# An antibody Fv against VacJ, edit by edit

The starting design was an antibody Fv, a paired VH and VL, modelled against VacJ from a Phycisphaerae bacterium. The target sequence may represent just one domain of that protein.

Target: MQSINRTGVIVRPKQLFVDWLNSLPDDDTNYTLERISTDNLTFLIPEYVSPDGAVDYIRKKHSLIFEWVLWGWITAEEYWPKKRNWKMFNDWFDLEVNSEVFDLVDGDIEKEDL

Starting design: VH: EVQLQESGPSLVKPSQTLSLTCSVTGDSITSNSWSWIRKFPGNKLEYMGYIAIEGGADYHPSLKSRISITRDTSKNQYYLQLNSVTTEDTATYYCARFRLDYWGQGTSVTVSS VL: DIVLTQSPATLSVTPGDSVSLSCRASQSVGFKLHWYQQKSHESPRLLIKYVSILDSGIPSRFSGSGSGTDFTLSINSVETEDFGMYFCQQRNNGWWTFGGGTKLEIK

Predicted complex (target, then binder):
């Protein structure tokens, strides 16, 4: 088992995100927070001493994160909220910041371009 | 093997700026985060702040108004700047890798008129 | 900030004695508690990480134990090279802090 020099961040939906999902046309699914709060996106960010440092990094990247979450649900960008600012990000998502990340797998972590 | 070495003045006058350099060998400074720590007379250690792997810095709240940590990736060096020093800033200053597993030898700084 | 209180402040022993150094946290730090040794005229050296894991090259006479708020560094049969300062350090979600240190000195 090895430690890696990253902070783990889980992006969890809040009720406003669910409300937006349910506002989309042509989808009769009744999404609930419980139903969509599984298999949340996890991001690796640089290590930080305090959560404030991690949050500051995420704030600088929040547009990218926001778009990636939205794209995972609907690729037609015309349905996305237009502002996608930091206030809306915090209204729509909770961040779980985990300072220690351990790798139980032998061998190197590989990265692929997206 | 990672090695760190502090350099800078050993004497600084009150109200001036303390500037220190940490030279890193055996690791790229862009592959990790890097810390500054100081030890006061009486053996009290204070974690001052760090520069993160992406180049952003974060600082102890009591120092935030007068501290700056920066780096020069082409020289594999990072820097401490502490403004408006007083005699209470007299300490031994250490650079260290983020998780404090490798330390420099330390540099003694006296703030005196 | 999490306060780490180390005791005793000074511990005077004869080589061959076994000793325990205490570190108590003002709130739980889980397993994110580390120990450093600093000998005279040297920089701090990481001894023990995550409460009980010896860093590479640290002699097995050193051991760590504890959890939550109460932690102990033990040295089984102190050697002359062990005299110096010992600091605990926490890496919880708050700003990182060190204990005030315990001086291990020859009696």
């Amino acid at each position: 088992m090895q430690s890696i020099n990253r902070t783990g961040v889980i992006v969890r939906p809040k009720q406003l995100f669910v409300d937006w999902l349910n506002s989309l046309p042509d989808d009769d699914t009744n999404y609930t927070l419980e139903r969509i709060s599984t298999d949340n996106l996890t991001f690796l960010i640089p290590e930080y001493v305090s959560p404030d440092g991690a949050v500051d990094y995420i704030r600088k990247k929040h547009s990218l994160i926001f778009e990636w979450v939205l794209w995972g649900w609907i690729t037609a960008e015309e349905y996305w909220p237009k502002k996608r600012n930091w206030k809306m990000f915090n209204d729509w998502f909770d961040l779980e910041v985990n300072s220690e990340v351990f790798d139980l797998v032998d061998g190197d972590i590989e990265k692929e371009d997206l | 093997e990672v090695q760190l070495q502090e350099s800078g003045p050993s004497l600084v006058k009150p109200s001036q700026t303390l500037s220190l350099t940490c030279s890193v060998t055996g690791d790229s400074i862009t592959s990790n985060s890097w810390s500054w720590i100081r030890k006061f007379p009486g053996n009290k250690l204070e974690y001052m702040g760090y520069i993160a792997i992406e180049g952003g810095a974060d600082y102890h709240p009591s120092l935030k108004s007068r501290i700056s940590i920066t780096r020069d990736t082409s020289k594999n060096q990072y820097y401490l700047q502490l403004n408006s020093v007083t005699t209470e800033d007299t300490a031994t200053y250490y650079c260290a890798r983020f998780r404090l597993d490798y330390w420099g030898q330390g540099t003694s700084v006296t703030v005196s008129s | 900030d999490i306060v780490l209180t180390q005791s005793p402040a000074t511990l005077s022993v004869t080589p061959g004695d076994s000793v325990s150094l205490s570190c108590r946290a003002s709130q739980s730090v889980g397993f994110k508690l580390h120990w450093y040794q600093q000998k005279s005229h040297e920089s701090p050296r990481l001894l023990i990480k995550y409460v009980s894991i010896l860093d590479s090259g640290i002699p097995s006479r050193f051991s760590g134990s504890g959890s939550g708020t109460d932690f102990t560094l033990s040295i089984n049969s102190v050697e002359t090279e062990d005299f110096g300062m010992y600091f605990c350090q926490q890496r919880n979600n708050g700003w990182w802090t060190f204990g005030g240190g315990t001086k291990l000195e020859i009696k």

Residues are numbered sequentially along each chain, not by an antibody numbering scheme. All structures were computed, and the effect of each edit was inferred from a model's assessment of the interface, not measured.

The Fv sat over the target stretch from P46 to P51. VH Y47, Y50 and F98 and VL W95 and W96 gathered around target V49. VH R99 formed salt bridges with target E47 and E100 and hydrogen bonds with target S3 and I4. To one side, VL K32 and Y50 reached target S99, E100 and F102.

## The aromatic cluster around target V49

Round 1 changed W to I at VL position 96, and predicted binding was weaker. The tryptophan, in CDR-L3, had packed against target V49, whereas the variant could not be placed with confidence. Isoleucine is also hydrophobic but much smaller, so it may have left a gap beside the valine.

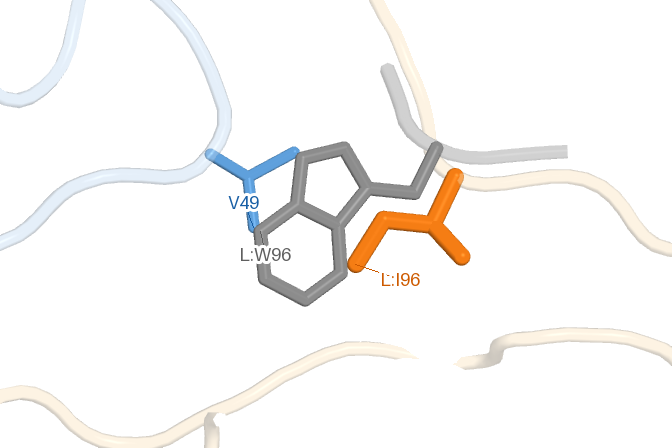
W to I at VL position 96 beside target V49, with the old side chain gray, the new one orange and the target blue. These views use one predicted model apiece and draw its polar contacts as dashes; some don't hold up in repeat predictions, and the text doesn't count them.

Round 2 combined N to M at VH position 32, F to R at VH position 98 and W to L at VL position 96. The set was predicted to be deleterious, and no reliable pose emerged. VH N32 had only grazed target N5, but VH F98 had lain against target E47, Y48 and V49. Removing two aromatic neighbours of the valine was a plausible cause, though the edits were not tested separately.

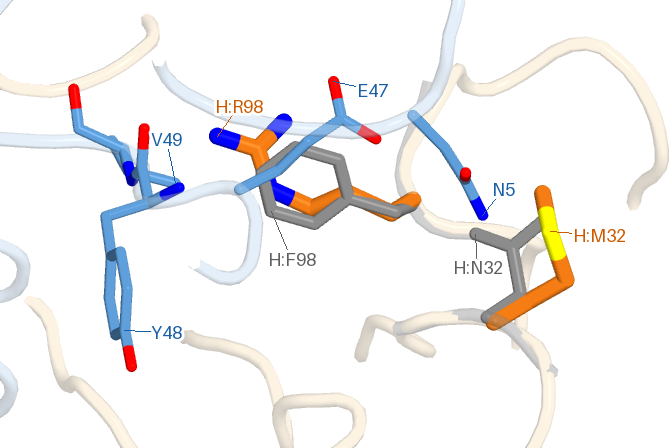
F to R at VH position 98 and N to M at VH position 32, overlaid on the earlier pose near target N5, E47, Y48 and V49.

Round 3 made I to M at VH position 53, F to Y at VH position 98, R to S at VL position 91 and W to Y at VL position 96. By the model, this variant was less likely to bind. Its placement was uncertain, even though the aromatic positions stayed aromatic. VH I53 had rested on target P46, while VL R91 had no consistent contact, and no single edit could be blamed.

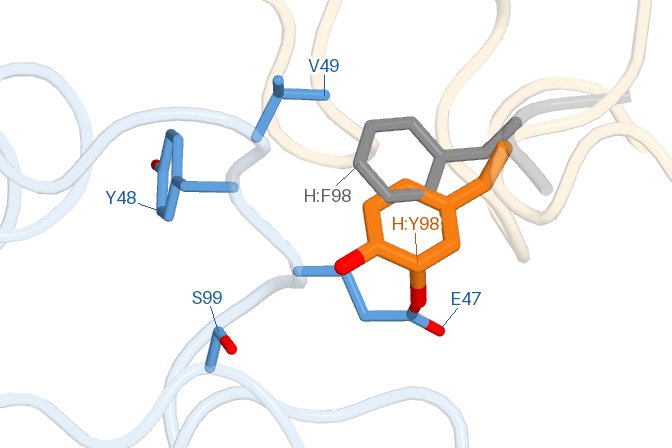
F to Y at VH position 98, with target E47, Y48, V49 and S99.

Round 4 brought R to Q at VH position 99, G to F at VL position 94 and W to F at VL position 96, together predicted to diminish binding. Again the pose was unresolved. Glutamine lacked the charge for salt bridges to target E47 and E100, and a ring at VL position 94 may have crowded target V49. The starting design remained the best design so far.

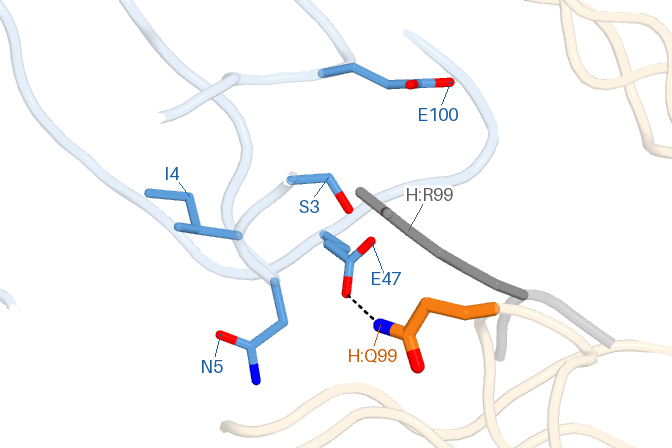
R to Q at VH position 99, among target S3, I4, N5, E47 and E100.

## CDR-H2 and the neighbours of target E100

In round 5, A to N at VH position 52 was predicted to boost binding. The alanine, in CDR-H2, had scarcely reached target Y48. Asparagine packed on target P46 and hydrogen-bonded to Y48, while VH E54 shifted its own hydrogen bond from target Y48 to Y57. A modestly longer, polar side chain apparently suited this spot, and the edit was carried forward.

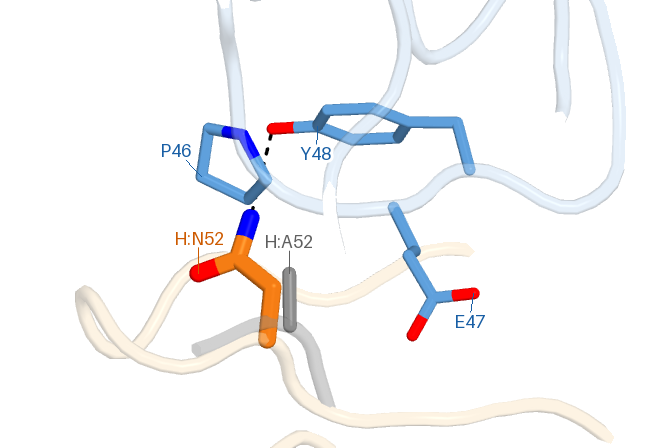
A to N at VH position 52, next to target P46, E47 and Y48.

Round 6 tried Y to R at VL position 50, which was predicted to be neutral and was not kept. The CDR-L2 tyrosine had hydrogen-bonded to target E100 and packed on both E100 and F102. Arginine made a salt bridge with E100 instead, and VL F31 also lost contact with target F102. The new charge pairing seemed merely to offset the lost packing.

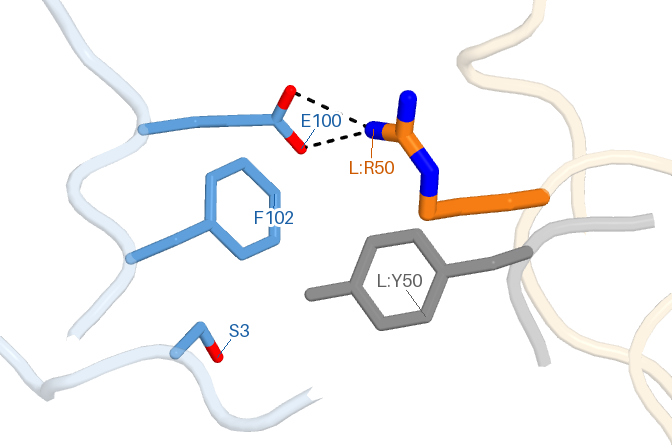
Y to R at VL position 50, with target S3, E100 and F102.

Round 7 changed K to R at VL position 32, leaving predicted binding about the same. This CDR-L1 residue kept its hydrogen bond to target S99 and added a salt bridge with E100, while VH E54 slipped off target P46. An exposed salt bridge may gain little, since water already solvates both charges well. The edit was set aside.

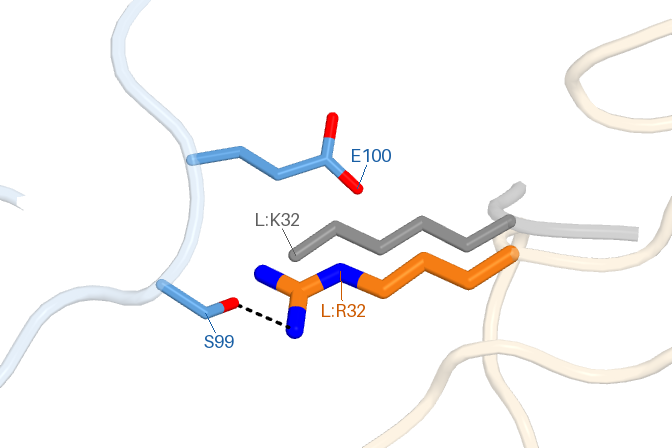
K to R at VL position 32, facing target S99 and E100.

Round 8 joined R to Y at VH position 99, Y to N at VL position 50 and W to V at VL position 95. Predicted binding was much weaker, with no dependable pose. The old residues had engaged target S3, I4 and E47, target E100 and F102, and target V49, respectively. Disturbing all these patches at once probably cost too much, but each edit's share was unknown.

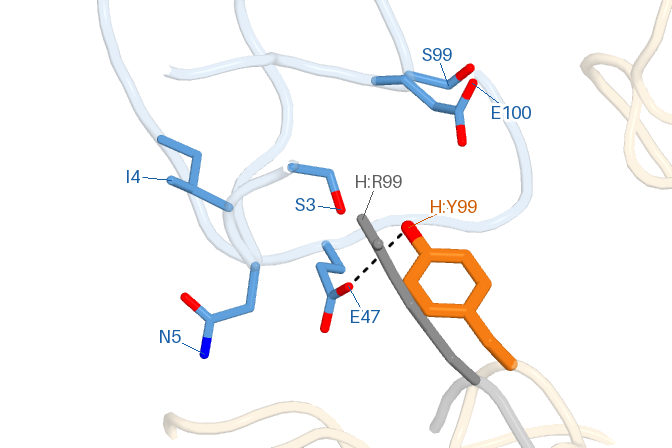
R to Y at VH position 99, near target S3, I4, N5, E47 and E100.

## The VH face along target P46 to S50

Round 9, Y to L at VH position 50, was predicted to be beneficial. Tyrosine had packed on target Y48 and V49 and hydrogen-bonded to the V49 backbone, whereas leucine kept only the V49 packing. However, VH D58 now packed on target Y48 and bonded to that backbone, and VH S33 bonded to target E47. VH I53 and VL K32 lost contacts with target P46 and S99, respectively. The smaller side chain may have let its neighbours settle closer, and this became the best design so far.

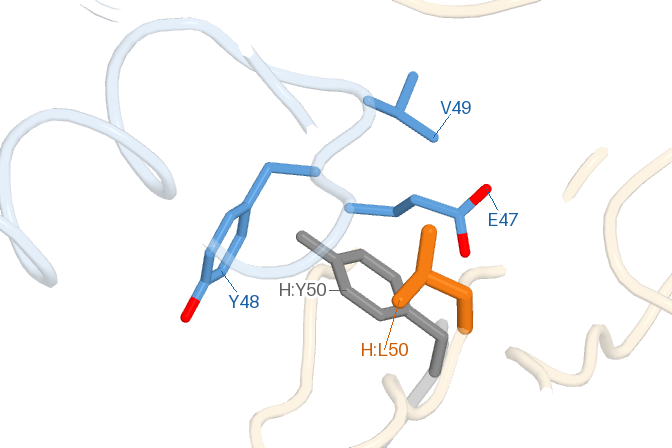
Y to L at VH position 50, beside target E47, Y48 and V49.

Round 10 altered only VH: L to Y at position 50, N to H at 52, G to D at 56 and R to K at 99. The combination was expected to hurt. Besides reversing the previous edit, it gave up the hydrogen bond from VH position 52 to target Y48 and put VH D56 near the like-charged target D56. VH K99 retained the salt bridges to target E47 and E100 but not the hydrogen bonds to S3 and I4. Any of these could have contributed.

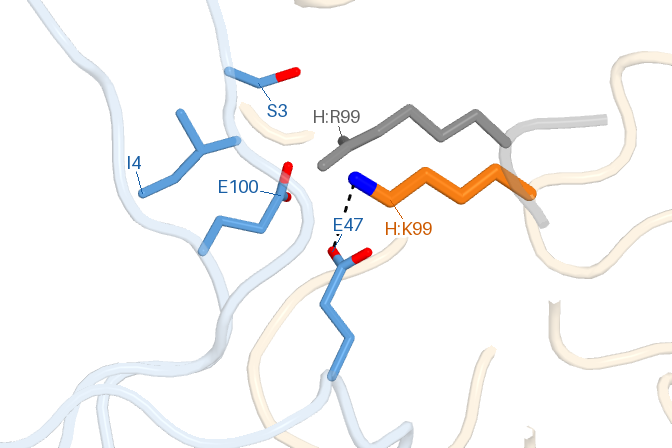
R to K at VH position 99, with target S3, I4, E47 and E100.

In round 11, D to K at VH position 58 was predicted to diminish binding sharply. The aspartate had packed on target Y48 and hydrogen-bonded to the backbone of V49 and S50 and to the S50 side chain. With lysine, the model found no convincing arrangement. A carboxylate can accept hydrogen bonds from backbone amides and lysine cannot, which probably mattered here.

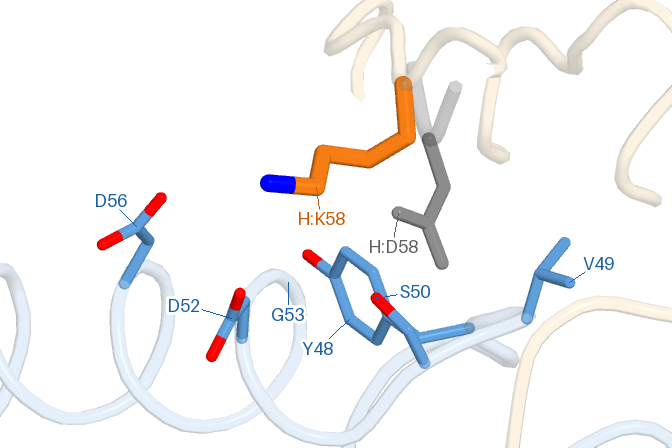
D to K at VH position 58, near target Y48, V49, S50, D52 and D56.

Round 12 also stayed within VH, with S to R at position 33, N to R at 52, E to D at 54 and R to K at 99. This variant was far less likely to bind, by the model, and its pose was uncertain. VH S33 and N52 had fitted against target E47, and VH E54 had reached target P46 and Y57. Bulky arginines may not have fitted where small polar residues had, however acidic the surface nearby.

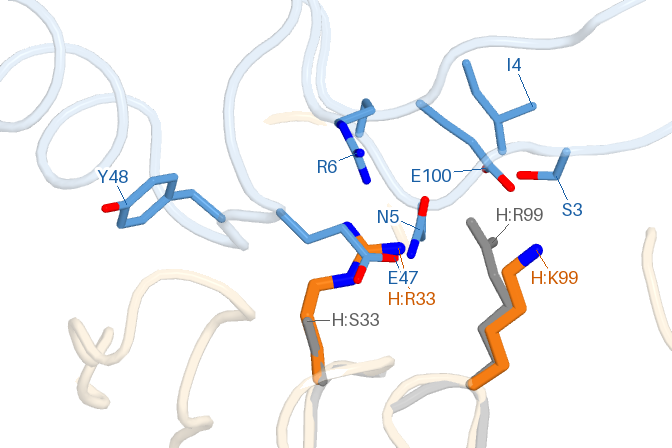
R to K at VH position 99 and S to R at VH position 33, laid onto the earlier pose near target S3, I4, E47, Y48 and E100.

## The VL loops and the target's N-terminal segment

Round 13 made three VL edits, K to R at position 32, N to E at 92 and N to L at 93, and predicted binding was stronger. VL N93 had only brushed target P51, but leucine packed on P51, V97 and S99. VL R32 formed a salt bridge with target E100, and VL G94 gained a backbone hydrogen bond with target V49. VL position 92 had no lasting contact before or after. The leucine's nonpolar packing was an attractive explanation, though it was not isolated. All three edits were kept.

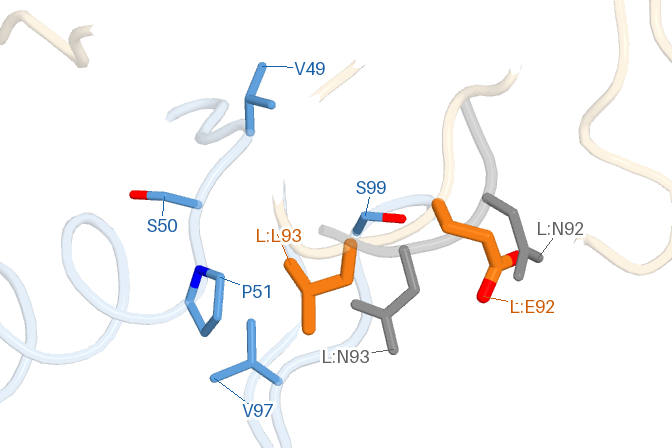
N to L at VL position 93 and N to E at VL position 92, with target V49, S50, P51, V97 and S99.

Round 14 tested R to Y at VH position 99 alone, and it was predicted to be neutral. In this background the arginine had a hydrogen bond to target S3 and a salt bridge with E47, while tyrosine offered a hydrogen bond to E47. Positive charge thus appeared dispensable here, although the edit was not adopted.

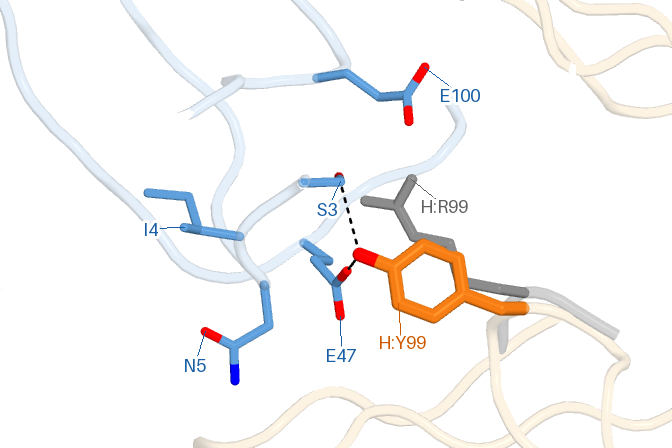
R to Y at VH position 99, amid target S3, I4, N5, E47 and E100.

Round 15 combined N to I at VH position 32, S to G at VH position 33, R to Y at VH position 99 and G to D at VL position 30. The group was expected to help and was carried forward. VH I32 gained packing on target N5, and VH G33 bonded to target E47 through its backbone in place of the serine's hydrogen bond. VH Y99 now packed on target N5 and bonded to the backbone of S3 and N5. VL D30 made no stable contact.

Nearby, VH L50 and N52 gained packing on target E47 and VH I53 returned to P46, while VH L50 and F98 left target V49. Because the tyrosine alone had been neutral, the gain presumably needed at least one companion edit, perhaps through a closer fit of CDR-H1.

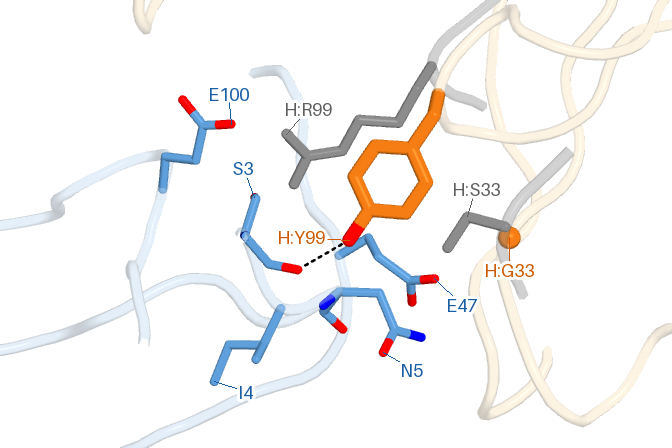
R to Y at VH position 99 and S to G at VH position 33, with target S3, I4, N5, E47 and E100.

## CDR-H1, CDR-L1 and the rim of the site

Round 16 introduced D to E at VH position 58, F to H at VL position 31 and R to F at VL position 32, a set predicted to be deleterious. VH E58 preserved the hydrogen bonds to target V49 and S50. VL H31 lost the packing on target F102, and VL F32 traded the E100 salt bridge for packing on target E100 and F102. The VL losses may have mattered, but the contacts did not settle the cause.

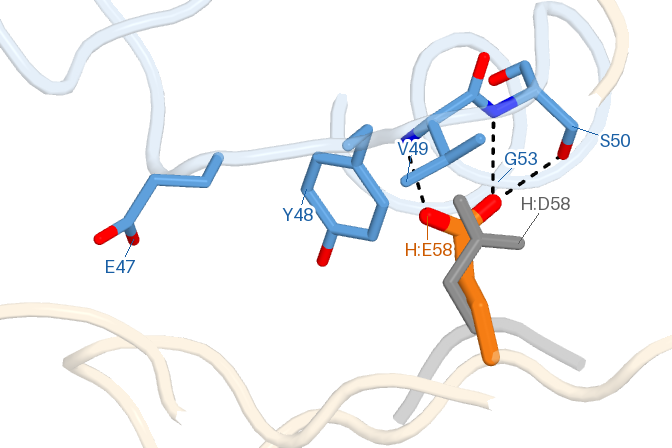
D to E at VH position 58, along target E47, Y48, V49, S50 and G53.

Round 17 changed G to P at VH position 33, F to M at VL position 31 and Y to R at VL position 50. Predicted binding was far weaker. Proline packed on target E47 but, lacking an amide hydrogen, lost the backbone hydrogen bond, and VH I32, L50 and N52 also lost contacts. Both VL rings on target F102 were gone, although VL R50 paired with target E100. That arginine had been neutral alone earlier, which cast suspicion on the other edits or the combination.

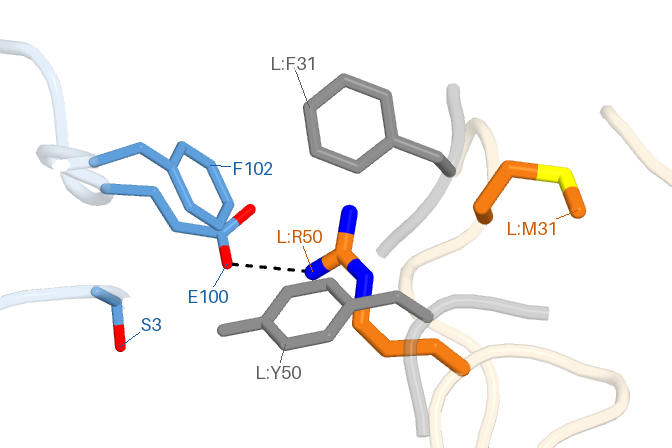
Y to R at VL position 50 and F to M at VL position 31, with target S3, E100 and F102.

In round 18, S to N at VH position 31 left predicted binding essentially unchanged and was not retained. Both residues hydrogen-bonded to target N5 through their backbone, so the side chain probably mattered little.

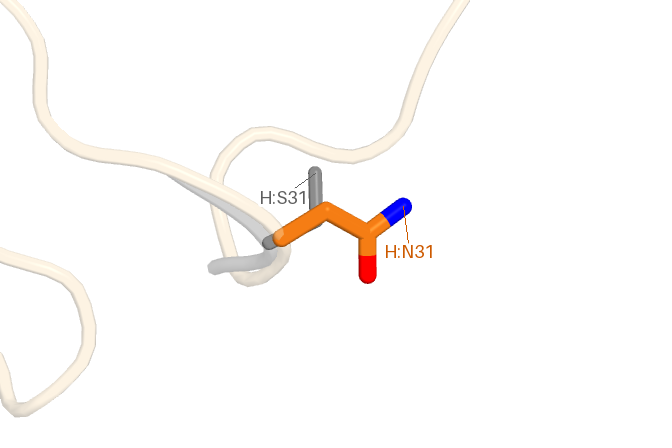
S to N at VH position 31, with no target residue close enough to be drawn.

## The interface as a whole

The best design overall came from round 15 and carried the edits of rounds 5, 9, 13 and 15. Its predicted binding was much stronger than the starting design's, and its interface was modelled with confidence.

Final design: VH: EVQLQESGPSLVKPSQTLSLTCSVTGDSITSIGWSWIRKFPGNKLEYMGLINIEGGADYHPSLKSRISITRDTSKNQYYLQLNSVTTEDTATYYCARFYLDYWGQGTSVTVSS VL: DIVLTQSPATLSVTPGDSVSLSCRASQSVDFRLHWYQQKSHESPRLLIKYVSILDSGIPSRFSGSGSGTDFTLSINSVETEDFGMYFCQQRELGWWTFGGGTKLEIK

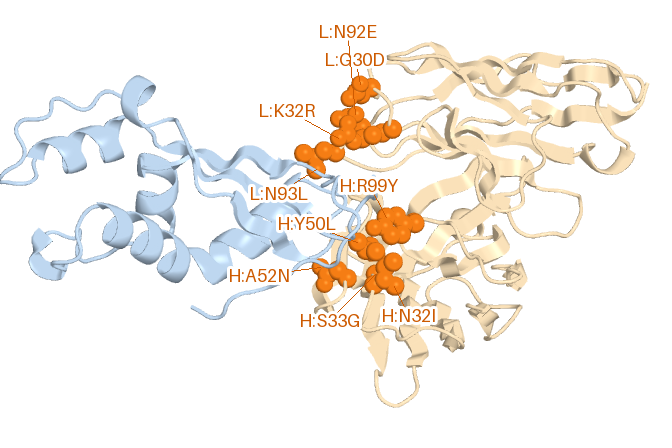
The final complex, with the target pale blue, the binder pale orange and the side chains that differ from the start as orange spheres.

The predictions favored a close fit along target P46 to S50: leucine at VH position 50, a compact polar asparagine at VH 52 and an acidic hydrogen-bond acceptor at VH 58. Target V49 stayed covered by aromatic residues, including VL W95 and W96, and every variant replacing either tryptophan was predicted to bind less well.

Around this core, with support from combined edits, the model preferred VH I32 and Y99 against target N5, a free backbone amide at VH position 33 for target E47, and a hydrophobic VL L93 against target P51 and V97. VL F31 and Y50 supplied rings for target F102, and VL R32 paired with target E100.

The predictions argued against lysine at VH position 58 and, less directly, against arginines at VH 33 and 52, proline at VH 33 and an acid near target D56. Adding salt bridges to target E100 brought no predicted gain by itself. Improvements came with closer packing and well-placed hydrogen bonds, often to the target's backbone.